Engineer: The residue that stands out on this target is an aspartate in a surface loop, because an arginine from the binder's framework, rather than from a CDR, reaches over to pair with it. The target is a 4-methyl-5(B-hydroxyethyl)-thiazole monophosphate biosynthesis protein from Mycoplasmatota, and the sequence here may be only one domain of it. The binder is a nanobody. Both chains are numbered sequentially from their first residue, so the nanobody positions don't follow an antibody scheme.

Target sequence: MKLLVFIEDFFNDIELVTPLSIWKKSNKFSQIDFYHHSLKSARGQFGFAQINNILNDINLDEYDLVFIPGGRGAQDLRKNFDALDKIKKLLKQETKIAMICDAPNVLSEHKIIDSSFTSFPSDWSKEFRKDNYIKTDLVITSKFMSASSAAVAEKLAYCVLANIFSQQAAIDTFKSITGTTDITYLEHLLIK
Starting nanobody: QVQLVESGGGLVQAGGSLRLSCAASGFTYRIVIMYWYRQAPGKEREWVAAINWASGSTRYADSVKGRFTISRDNAKNTVYLQMNSLKPEDTAVYYCNVLALGGGGIHYAYWGQGTQVTVSA

Co-folded model of the target and the binder:
């Protein structure tokens, strides 16, 4: 499967690096691409991560999963109509989307979300977190997975593996990451 | 298998009424909220009404307040939408949506296939 990341400058380092490291360790993605219509590189808001290989032109049909990190970069995403239009196309094409922190709030502001979701409870997004907003760590639908904060980034990463590939893929990756055979933590997170 | 089966859609003249039903089955997780959404041709899907499964408390979109009533039958795992004083702008596919609570702070949302409501002038 191929993964596309919609990247903005000042993305949250934890929200990007934690899931991508877990997904890389899984060996389930044959390709991971970063997209922005004009940036050549992007910096983490905490200054620990930098992404230098950003594509400025892509074919959306090539990707099986999309990831949208949050952070201060979400403020630029709010005004990035190129990315927002592409995200609308992806939802109509039934491509699955994982998003975290303020990214779901941006999609709600633009009326792109049409289901229950969770997000970071930022002051600016209060009016966009109304009737379909759920105060929880993670909301999973057929089309997307939304996570509340950087503290949930690891949980999101394993839930993506379980929902996109298999529960066994999540289990094998967890054992590889932790070096343990005790999967009690992970069992509480998996469907069924 | 989780299944959501909507019924009760159809053609009705303006000012008329319809009652939609959505029967939920196959859930192993606790149902928390049931929703109705709708999608008119060429428009975004929009929230219409919600009912908290445990408390029975209800919420409505401004466009349907006073005309639509959401209700539930917990014994049948069924949610209803009574639609009165229908207008042509209520024409849409109506979708049932169920929010269920899983483990580890994870909520799962499930969609029905939808039922067509057409309101003629």
């Amino acid at each position: 499967m191929k993964l596309l990341v919609f990247i903005e400058d000042f993305f949250n380092d934890i929200e990007l690096v934690t899931p991508l490291s877990i997904w890389k360790k899984s060996n389930k993605f044959s390709q991971i691409d970063f997209y922005h219509h004009s940036l050549k590189s992007a910096r983490g808001q905490f200054g620990f991560a930098q992404i230098n290989n950003i594509l400025n032109d892509i074919n959306l049909d090539e990707y099986d999963l999309v990831f949208i990190p949050g952070g201060r970069g979400a403020q630029d995403l709010r005004k990035n109509f190129d990315a927002l239009d592409k995200i609308k196309k992806l939802l109509k094409q039934e491509t699955k989307i994982a998003m975290i922190c303020d990214a779901p709030n941006v999609l709600s502001e633009h009326k792109i979300i049409d289901s229950s979701f969770t997000s970071f409870p930022s002051d600016w997004s209060k009016e966009f977190r109304k009737d379909n907003y759920i105060k929880t760590d993670l909301v999973i639908t057929s089309k997307f997975m939304s996570a509340s904060s950087a503290a949930v980034a690891e949980k999101l990463a394993y839930c993506v593996l379980a929902n996109i590939f298999s529960q066994q893929a999540a289990i094998d990756t967890f054992k590889s990451i932790t070096g343990t055979t005790d999967i009690t933590y992970l069992e509480h997170l998996l469907i069924k | 298998q989780v299944q959501l089966v909507e019924s009760g859609g159809g053609l009705v003249q303006a000012g008329g009424s319809l009652r939609l039903s959505c029967a939920a089955s196959g859930f192993t997780y606790r149902i928390v909220i049931m929703y109705w959404y709708r999608q008119a041709p060429g428009k975004e899907r929009e929230w219409v009404a919600a009912i908290n499964w445990a408390s029975g408390s209800t919420r409505y979109a401004d466009s349907v307040k006073g005309r639509f009533t959401i209700s539930r039958d917990n014994a049948k795992n069924t949610v209803y939408l009574q639609m009165n004083s229908l207008k042509p702008e209520d024409t849409a596919v109506y979708y049932c949506n169920v929010l269920a609570l899983g483990g580890g702070g994870i909520h799962y949302a499930y969609w029905g296939q939808g039922t067509q409501v057409t309101v003629s002038a």

Which residues make up the starting interface?

Analyst: The aspartate is the target's Asp114, and the binder's Arg45 forms a salt bridge with it. A second charged pair joins the binder's Arg59 to the target's Asp131, where the binder's Trp47 also packs. The centre is CDR3: binder residues 105, 107 and 109 pair backbone to backbone with the target's strand at Asp137, Leu138 and Ile140, while the binder's Ile106 sits among nonpolar target side chains. At the edge, the binder's Tyr29 reaches the target's Lys192. All of this, structures and binding effects alike, is computed by a model; nothing has been measured.

Engineer: Take the starting design as the incumbent. Suppose Tyr29Asp + Ile106Phe were present, one substitution in CDR1 and one in CDR3. Would the model expect a poorer binder of the target?

Analyst: Yes, a much poorer one is predicted, so the incumbent stays. In the incumbent, Tyr29's side chain hydrogen-bonds to the backbone of the target's Lys192, and Ile106 packs against Leu138, Ile140, Cys159 and Leu189. The mutant has no reliable predicted pose, so its contacts can't explain the drop. Phenylalanine may be too large for the isoleucine's place, but the two substitutions came together and neither can be blamed alone.

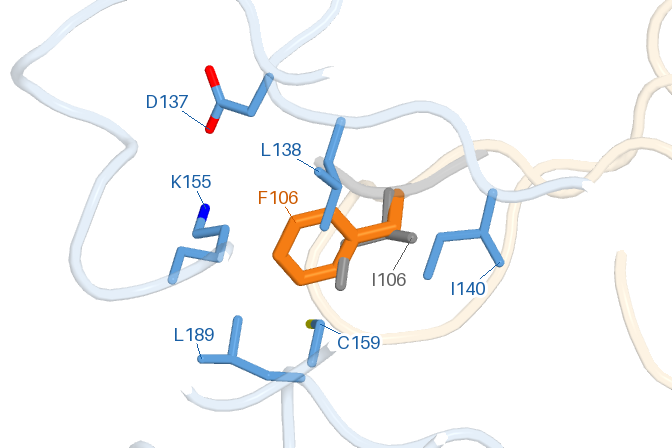
Ile106Phe laid onto the earlier design's pose, with the old side chain in gray, the new one in orange, and target residues including Leu138, Ile140, Cys159 and Leu189 in blue. Each close-up shows one of several predicted models, with close polar atoms joined by dashes; the discussion ignores those that don't recur across predictions.

Engineer: Would you expect Gly103Ser, in CDR3, to help this binder engage the target?

Analyst: No, it is predicted to hinder engagement. Gly103 only just reaches the target's His188. The serine packs against that histidine, and its side chain hydrogen-bonds to the histidine's backbone. On paper that is a gain, so the contacts don't explain the result. The incumbent is unchanged.

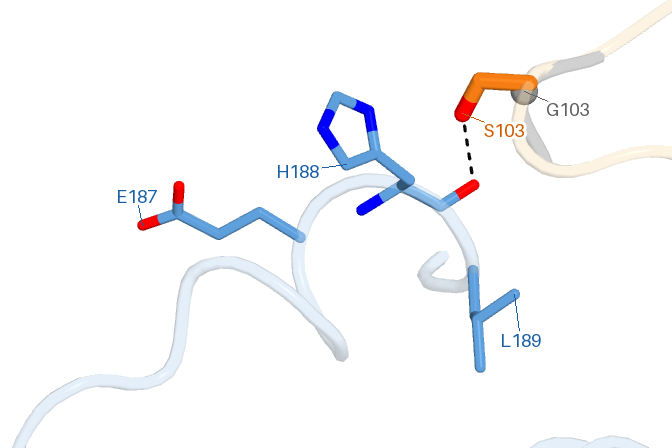
Gly103Ser beside the target's Glu187, His188 and Leu189.

Engineer: What does Tyr29Phe, a single substitution in CDR1, do to the binder's predicted affinity for the target?

Analyst: It lowers it, by a large margin in the model, and the incumbent stays. Phenylalanine keeps the ring and loses only the hydroxyl, which in the incumbent supplies the hydrogen bond to the backbone of the target's Lys192. The likely inference is that the hydroxyl matters here, though the mutant's own pose is too uncertain to show what replaces that contact.

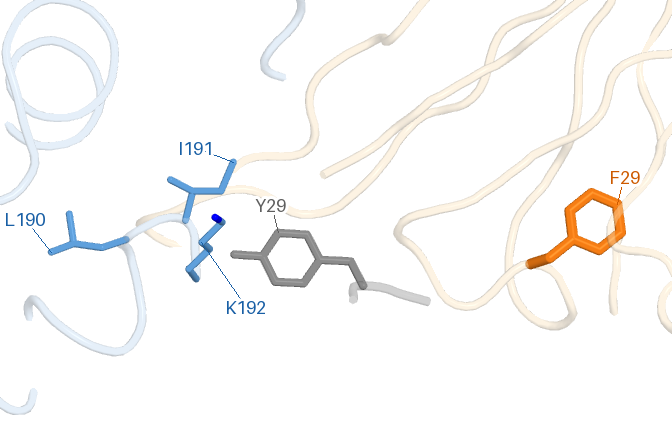
Tyr29Phe laid onto the earlier design's pose, near the target's Leu190, Ile191 and Lys192.

Engineer: What happens to predicted affinity for the target when Gly102Arg + His107Tyr is introduced into CDR3?

Analyst: Affinity is predicted to rise, and this mutant becomes the incumbent, so Arg102 and Tyr107 are carried forward. Gly102 had no steady contact with the target. Arg102 packs on the target's His188 and Ile191, its side chain hydrogen-bonds to the backbone of Leu190, and its own backbone bonds to His188. Tyr107 gives up the histidine's side-chain bond to Thr136 but still packs on Ile134 and Thr136 and keeps its backbone pairing with Leu138 and Ile140. Tyr29's bond to Lys192 is lost as well, so that bond can't be indispensable in every background. Arginine's longer reach probably helps, but the pair can't be separated.

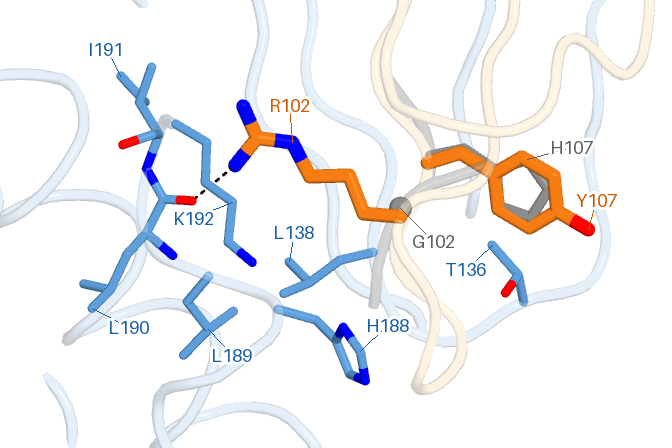
His107Tyr and Gly102Arg, with target residues including Thr136, Leu138, His188, Leu190 and Ile191.

Engineer: Suppose Gly104Pro + Ala109Asp, both in CDR3, were present in this new incumbent. Would it be predicted to become a poorer binder?

Analyst: No, a better one is predicted. Pro104 and Asp109 join the incumbent. Gly104 used its backbone to bond with the target's Lys155; proline gives that up and packs on His188 instead. Asp109 holds the alanine's contacts, pairing with Ile140 through the backbone and packing on Thr141. Elsewhere, the binder's Arg45 gains a side-chain bond to the backbone of Asp114, and its Leu99 now packs on Ser116. Proline's nonpolar surface may suit the histidine, but the credit is shared.

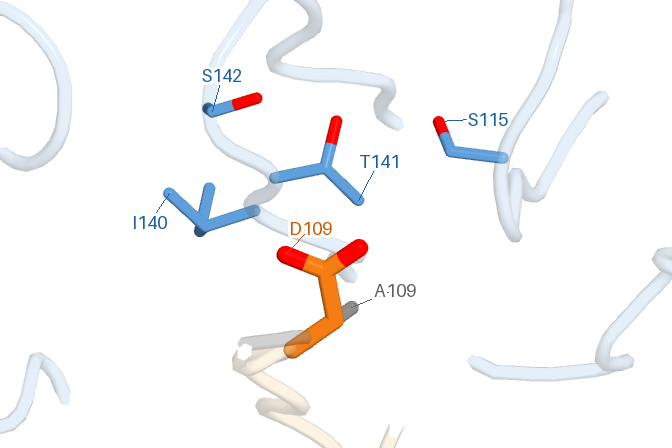
Ala109Asp near the target's Ser115, Ile140, Thr141 and Ser142.

Engineer: Would you expect Gly105Glu + Tyr108Lys, again in CDR3, to help this binder engage the target?

Analyst: No, predicted engagement seems unaffected, and the incumbent stays. Glu105 keeps the glycine's backbone bonds to Thr136, Asp137 and Leu138 and adds a side-chain bond to Thr136, but it also sets a negative charge close to the target's Asp137. Lys108 still packs on Ile140, without the tyrosine's side-chain bonds to Asn163 and to the backbone of Leu189. The gains and losses may simply offset each other.

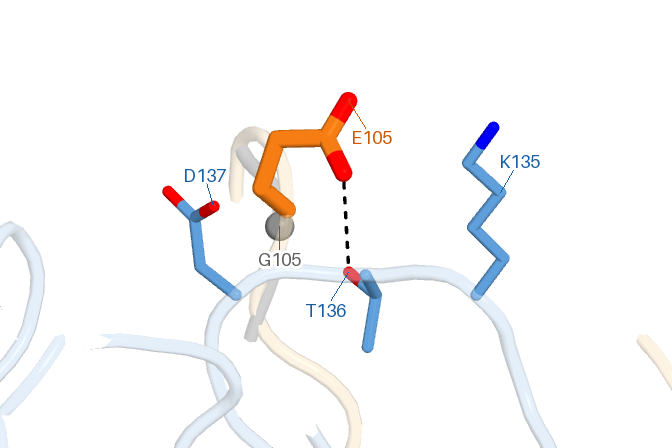
Gly105Glu beside the target's Lys135, Thr136 and Asp137.

Engineer: What does Ile33Val + Tyr108Phe, one substitution in CDR1 and one in CDR3, do to predicted affinity?

Analyst: Nothing meaningful; affinity is expected to hold steady, and the incumbent is kept. Ile33 only grazes the target's Ile134, and valine, slightly smaller, makes no steady contact. Phe108 keeps the packing on Ile140 but loses both tyrosine hydrogen bonds. As with lysine at 108, losing those bonds brings no visible penalty, which suggests that they contribute little.

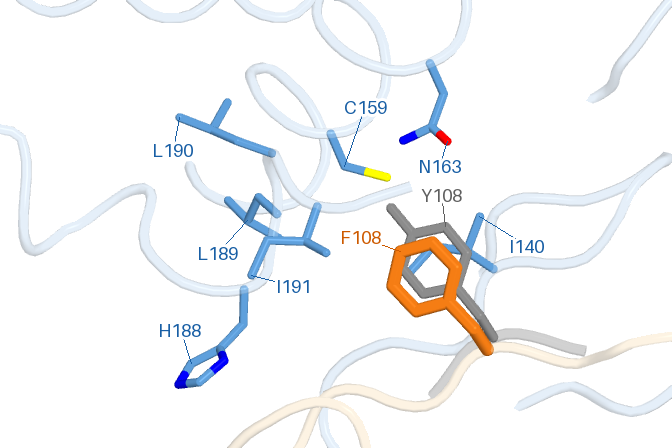
Tyr108Phe among target residues including Ile140, Asn163, His188 and Leu189.

Engineer: What happens to predicted affinity when Ile33Val + Arg102Lys is introduced?

Analyst: Affinity is predicted to hold steady, so the incumbent is unchanged. At this stage Arg102's side chain bonds to the backbone of the target's Leu190. Lys102 bonds to the backbone of the neighbouring Ile191 instead, while its own backbone bonds to His188. Both side chains are long and positively charged, which probably lets one stand in for the other.

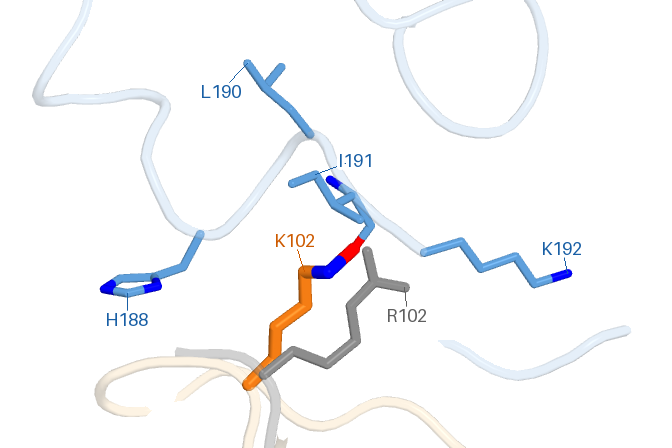
Arg102Lys near the target's His188, Leu190, Ile191 and Lys192.

Engineer: Suppose Gly105Thr + Tyr107Asn were present in CDR3. Would the model expect a poorer binder?

Analyst: Yes, a far poorer one, and the incumbent stays. Tyr107 packs on the target's Ile134, Thr136 and Val139. Asn107 keeps the backbone pairing with Leu138 and Ile140 and bonds to Thr136, but of that packing only the contact with Val139 remains. Thr105 gains a side-chain bond to Asp137 while losing its backbone pairing with that residue. Losing the aromatic ring is a plausible cause, although the threonine may share the blame.

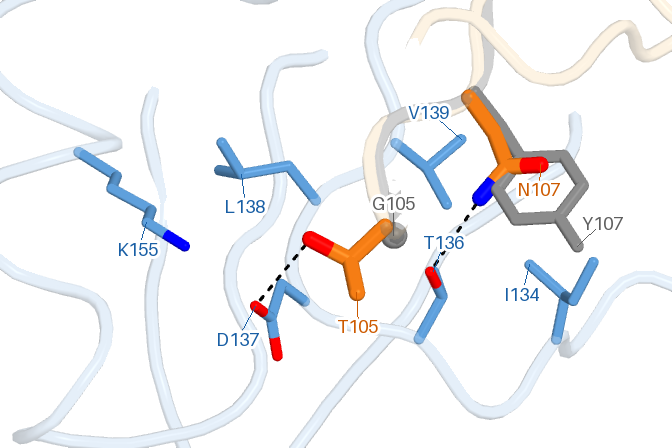
Tyr107Asn and Gly105Thr, with target residues including Ile134, Thr136, Asp137, Leu138 and Val139.

Engineer: Would you expect Ile33Thr + Arg102Lys to help this binder engage the target?

Analyst: No, it is predicted to hinder engagement, and the incumbent holds. Lys102 keeps the arginine's side-chain bond to the backbone of the target's Leu190. Thr33 loses the isoleucine's slight touch on Ile134 and gains nothing. The same lysine alongside Val33 came out level, so suspicion falls on the threonine, which is more polar than isoleucine and finds no polar partner on the target.

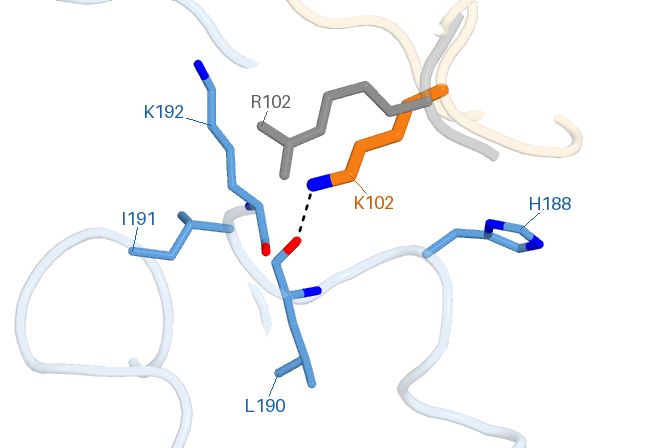
Arg102Lys near the target's His188, Leu190, Ile191 and Lys192, here from the mutant that also carries Ile33Thr.

Engineer: What does Ile33Arg, on its own in CDR1, do to predicted affinity for the target?

Analyst: Nothing meaningful; affinity is modelled as steady, and the incumbent stays. Arg33's side chain finds a hydrogen bond to the backbone of the target's Tyr133. The binder's Tyr37 begins to pack on Asp114, while Arg45 loses its side-chain bond to the backbone of that same aspartate. Unlike threonine, arginine has a polar partner here, which may offset the loss of a nonpolar side chain.

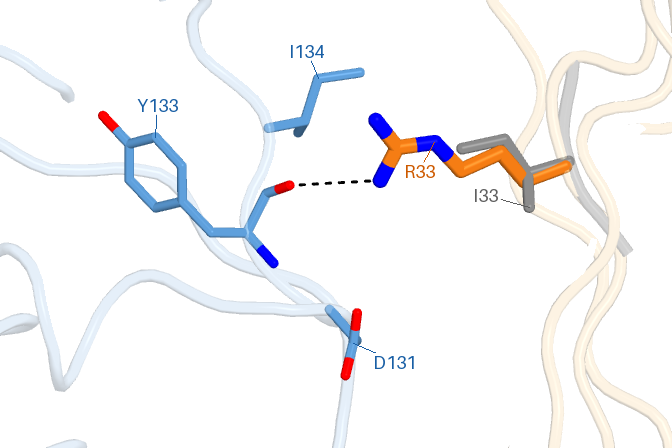
Ile33Arg near the target's Asp131, Tyr133 and Ile134.

Engineer: What happens to predicted affinity when Tyr29Trp + Ile106Trp is introduced, again one substitution in CDR1 and one in CDR3?

Analyst: Affinity is predicted to fall sharply, and the incumbent is kept. The contacts hardly show why. Trp29 packs on the target's Lys192, which the tyrosine only grazes, and Trp106 still packs on Leu138, His188 and Leu189, as the isoleucine does. Tryptophan is much bulkier than isoleucine, so crowding at 106 is possible, but the pair doesn't isolate it.

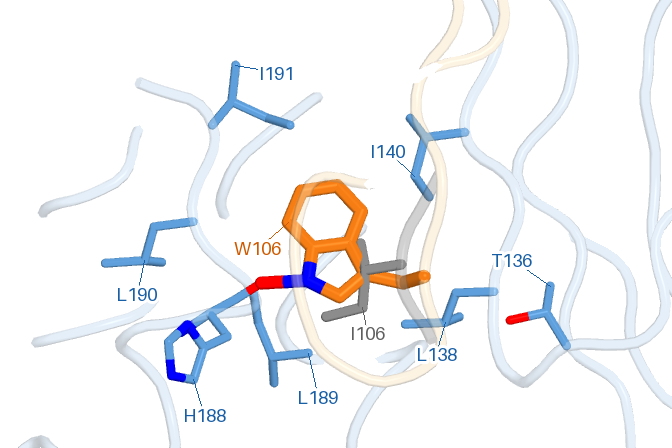
Ile106Trp among target residues including Leu138, Ile140, His188 and Leu189.

Engineer: Suppose Leu99Phe + Pro104Ala were present in CDR3. Would a poorer binder be predicted?

Analyst: Yes, a far poorer one, so the incumbent remains. Leu99 packs on the target's Ser116 and Ile134, and Pro104 packs on His188. The mutant's pose is too uncertain to say what becomes of either contact. A larger side chain at 99 and a smaller one at 104 could each cost something, and nothing here separates them.

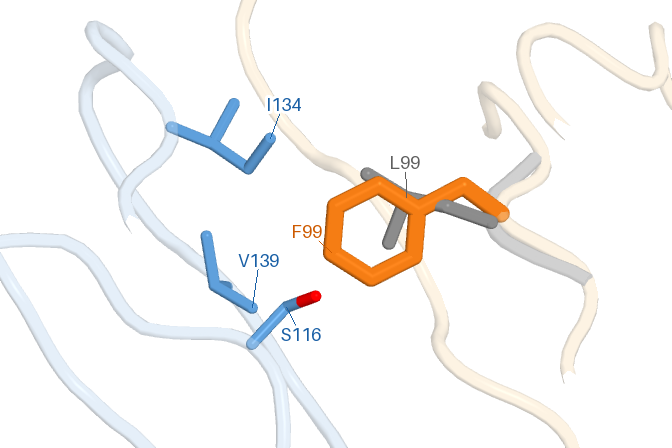
Leu99Phe near the target's Ser116, Ile134 and Val139.

Engineer: Would you expect Leu99Ile + Arg102Tyr to help this binder engage the target?

Analyst: No, it is predicted to hinder engagement, and the incumbent stays. Ile99 still packs on the target's Ile134 but loses Ser116. Tyr102 drops the arginine's bond to the backbone of Leu190 and makes only a faint contact with Ile191. Tyrosine lacks arginine's positive charge, which may matter, but both substitutions shed contacts.

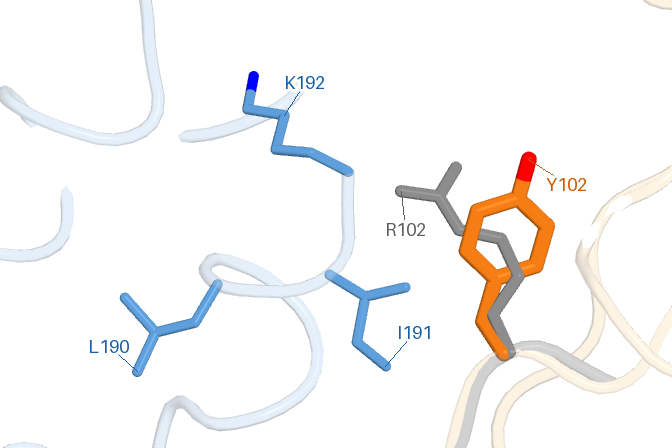
Arg102Tyr near the target's Leu190, Ile191 and Lys192.

Engineer: What does Tyr35Arg, a lone substitution in CDR1, do to predicted affinity?

Analyst: It lowers it, by a wide margin in the model, and the incumbent is unchanged. Tyr35 lies lightly against the target's Ser116, Asp131 and Ile134. Arg35 makes a hydrogen bond to Ser116, and the binder's Tyr37 gains one to Asn132, yet Tyr37 no longer packs on Ser115, nor Leu99 on Ser116. Replacing an aromatic ring with a charged chain probably disturbs this packing more than the new bonds repay.

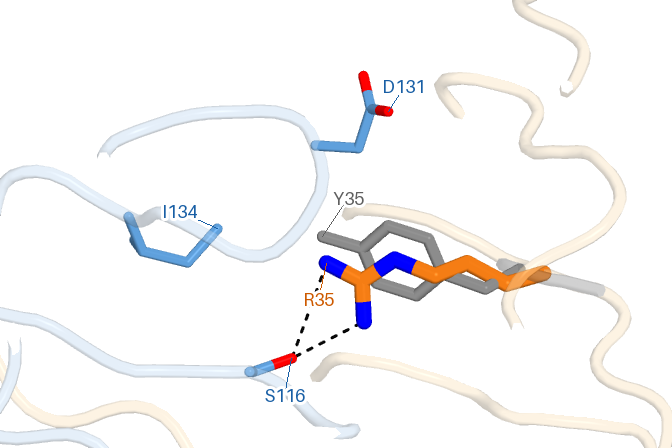
Tyr35Arg near the target's Ser116, Asp131 and Ile134.

Engineer: What happens to predicted affinity when Asp109Asn is introduced into CDR3?

Analyst: Affinity is predicted to fall steeply, and the incumbent stays. Asn109 keeps the backbone pairing with the target's Ile140 and the packing on Thr141, and even adds packing on Ser116. Meanwhile, the binder's Arg45 loses its side-chain bond to the backbone of Asp114, and Leu99 loses Ser116. Asparagine is close to aspartate in size but uncharged, so the negative charge seems to matter, though no direct contact shows how.

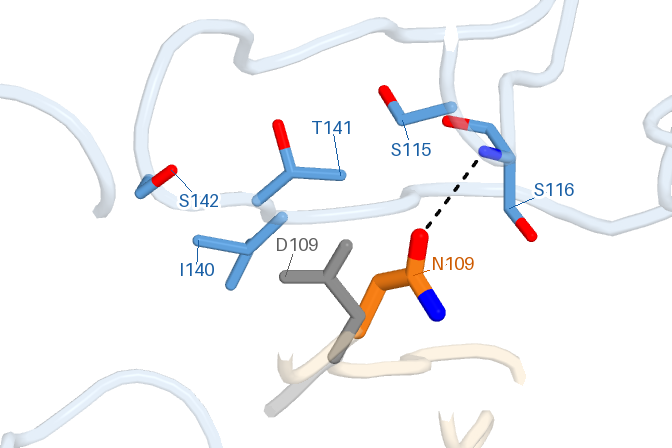
Asp109Asn near the target's Ser115, Ser116, Ile140, Thr141 and Ser142.

Engineer: Suppose Tyr108Val were present, a single CDR3 substitution. Would the model expect a poorer binder?

Analyst: No, a better one is predicted, and Val108 is carried forward in the new incumbent. The contacts don't account for it: valine loses the tyrosine's bonds to the target's Asn163 and to the backbone of Leu189, and only grazes Ile140. The binder's Tyr37 does gain packing on Asp114. The result fits the earlier sign that the tyrosine's hydrogen bonds are expendable, and a compact nonpolar side chain may simply suit this spot.

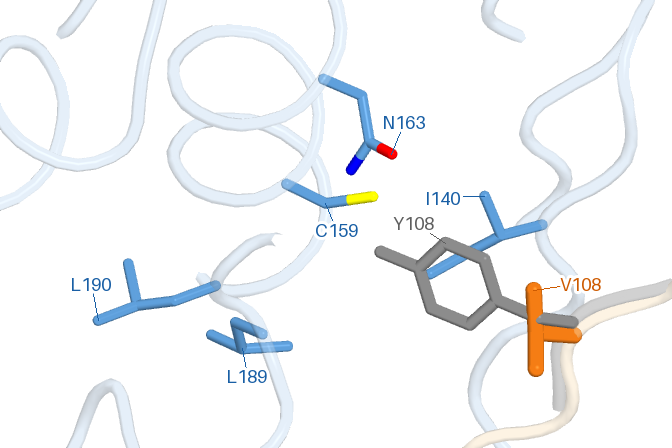
Tyr108Val among target residues including Ile140, Asn163 and Leu189.

Engineer: Would you expect Tyr29Ile + Asp109Glu to help this binder engage the target?

Analyst: No, it is predicted to hinder engagement severely, and the incumbent with Val108 stands. Ile29 loses the tyrosine's packing on the target's Lys192. Glu109 keeps the negative charge and the pairing with Ile140, and adds contacts with Ser115 and Ser116, including side-chain hydrogen bonds to Ser116. In exchange, the binder's Tyr35 loses its bond to Ser116, Tyr37 its packing on Asp114, and Leu99 its packing on Ser116. Glutamate's extra length may push neighbours aside, but the loss at 29 can't be separated from it.

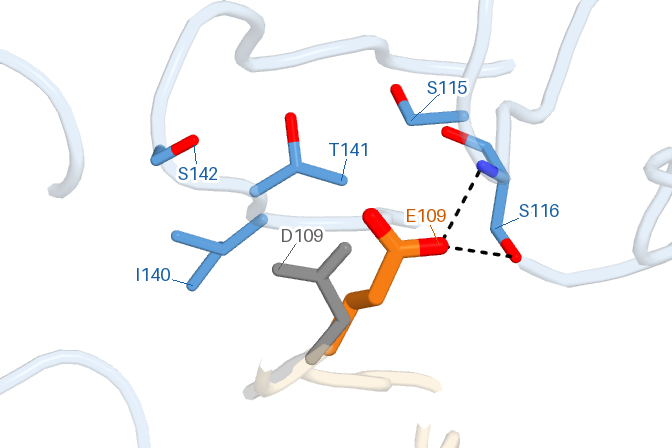
Asp109Glu near the target's Ser115, Ser116, Ile140, Thr141 and Ser142.

Engineer: Which design is the overall best, and how does it compare with the starting one?

Analyst: It is the mutant carrying Gly102Arg, Gly104Pro, His107Tyr, Tyr108Val and Ala109Asp together. It is predicted to bind far better than the starting design, with a confidently modelled interface, though whether it binds in reality is unknown.

Best predicted nanobody: QVQLVESGGGLVQAGGSLRLSCAASGFTYRIVIMYWYRQAPGKEREWVAAINWASGSTRYADSVKGRFTISRDNAKNTVYLQMNSLKPEDTAVYYCNVLALRGPGIYVDYWGQGTQVTVSA

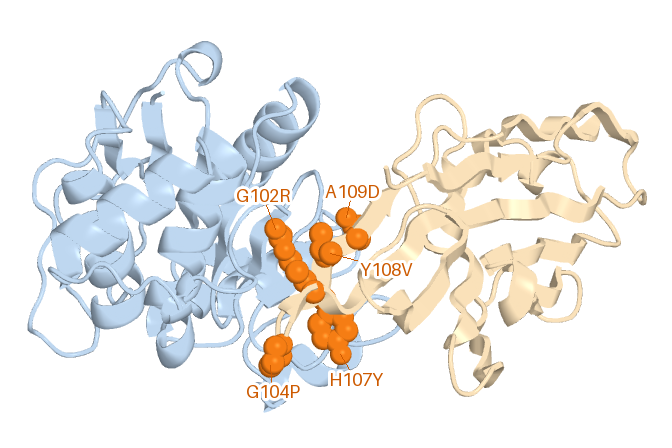
The whole final complex, with the target in pale blue, the binder in pale orange, and the side chains that differ from the start as orange spheres.

Engineer: So what does this target want from a binder?

Analyst: The predictions favor a CDR3 that lies along the target's strand from Asp137 to Ile140, pairing through its backbone. Within it, they favor tyrosine at 107 and isoleucine at 106; the larger aromatics tried at 106 fared badly, though always alongside a change at 29. Position 108 tolerates variety and does best with valine. Position 109 favors aspartate: asparagine alone is costly, and glutamate fails in a pair.

Near the target's His188, a long positive side chain at 102 looks useful, with arginine and lysine close to interchangeable. Proline at 104 and leucine at 99 are the safer choices, on evidence from paired substitutions only. Glycine is preferred at 103. At 105 it is a sound default, since glutamate is tolerated in a pair and threonine appears only in a failed one.

In CDR1, tyrosine is favored at 29 and 35, while 33 is forgiving, with threonine the doubtful choice. The binder's Arg45 and Arg59 offer positive charge to the target's Asp114 and Asp131. Neither was varied, so keeping them is sensible rather than proven.

The thing to avoid is judging a substitution by the hydrogen bonds it adds. Ser103, Arg35 and Glu109 all gain bonds in mutants predicted to be worse, while Val108 loses two and is predicted to be better.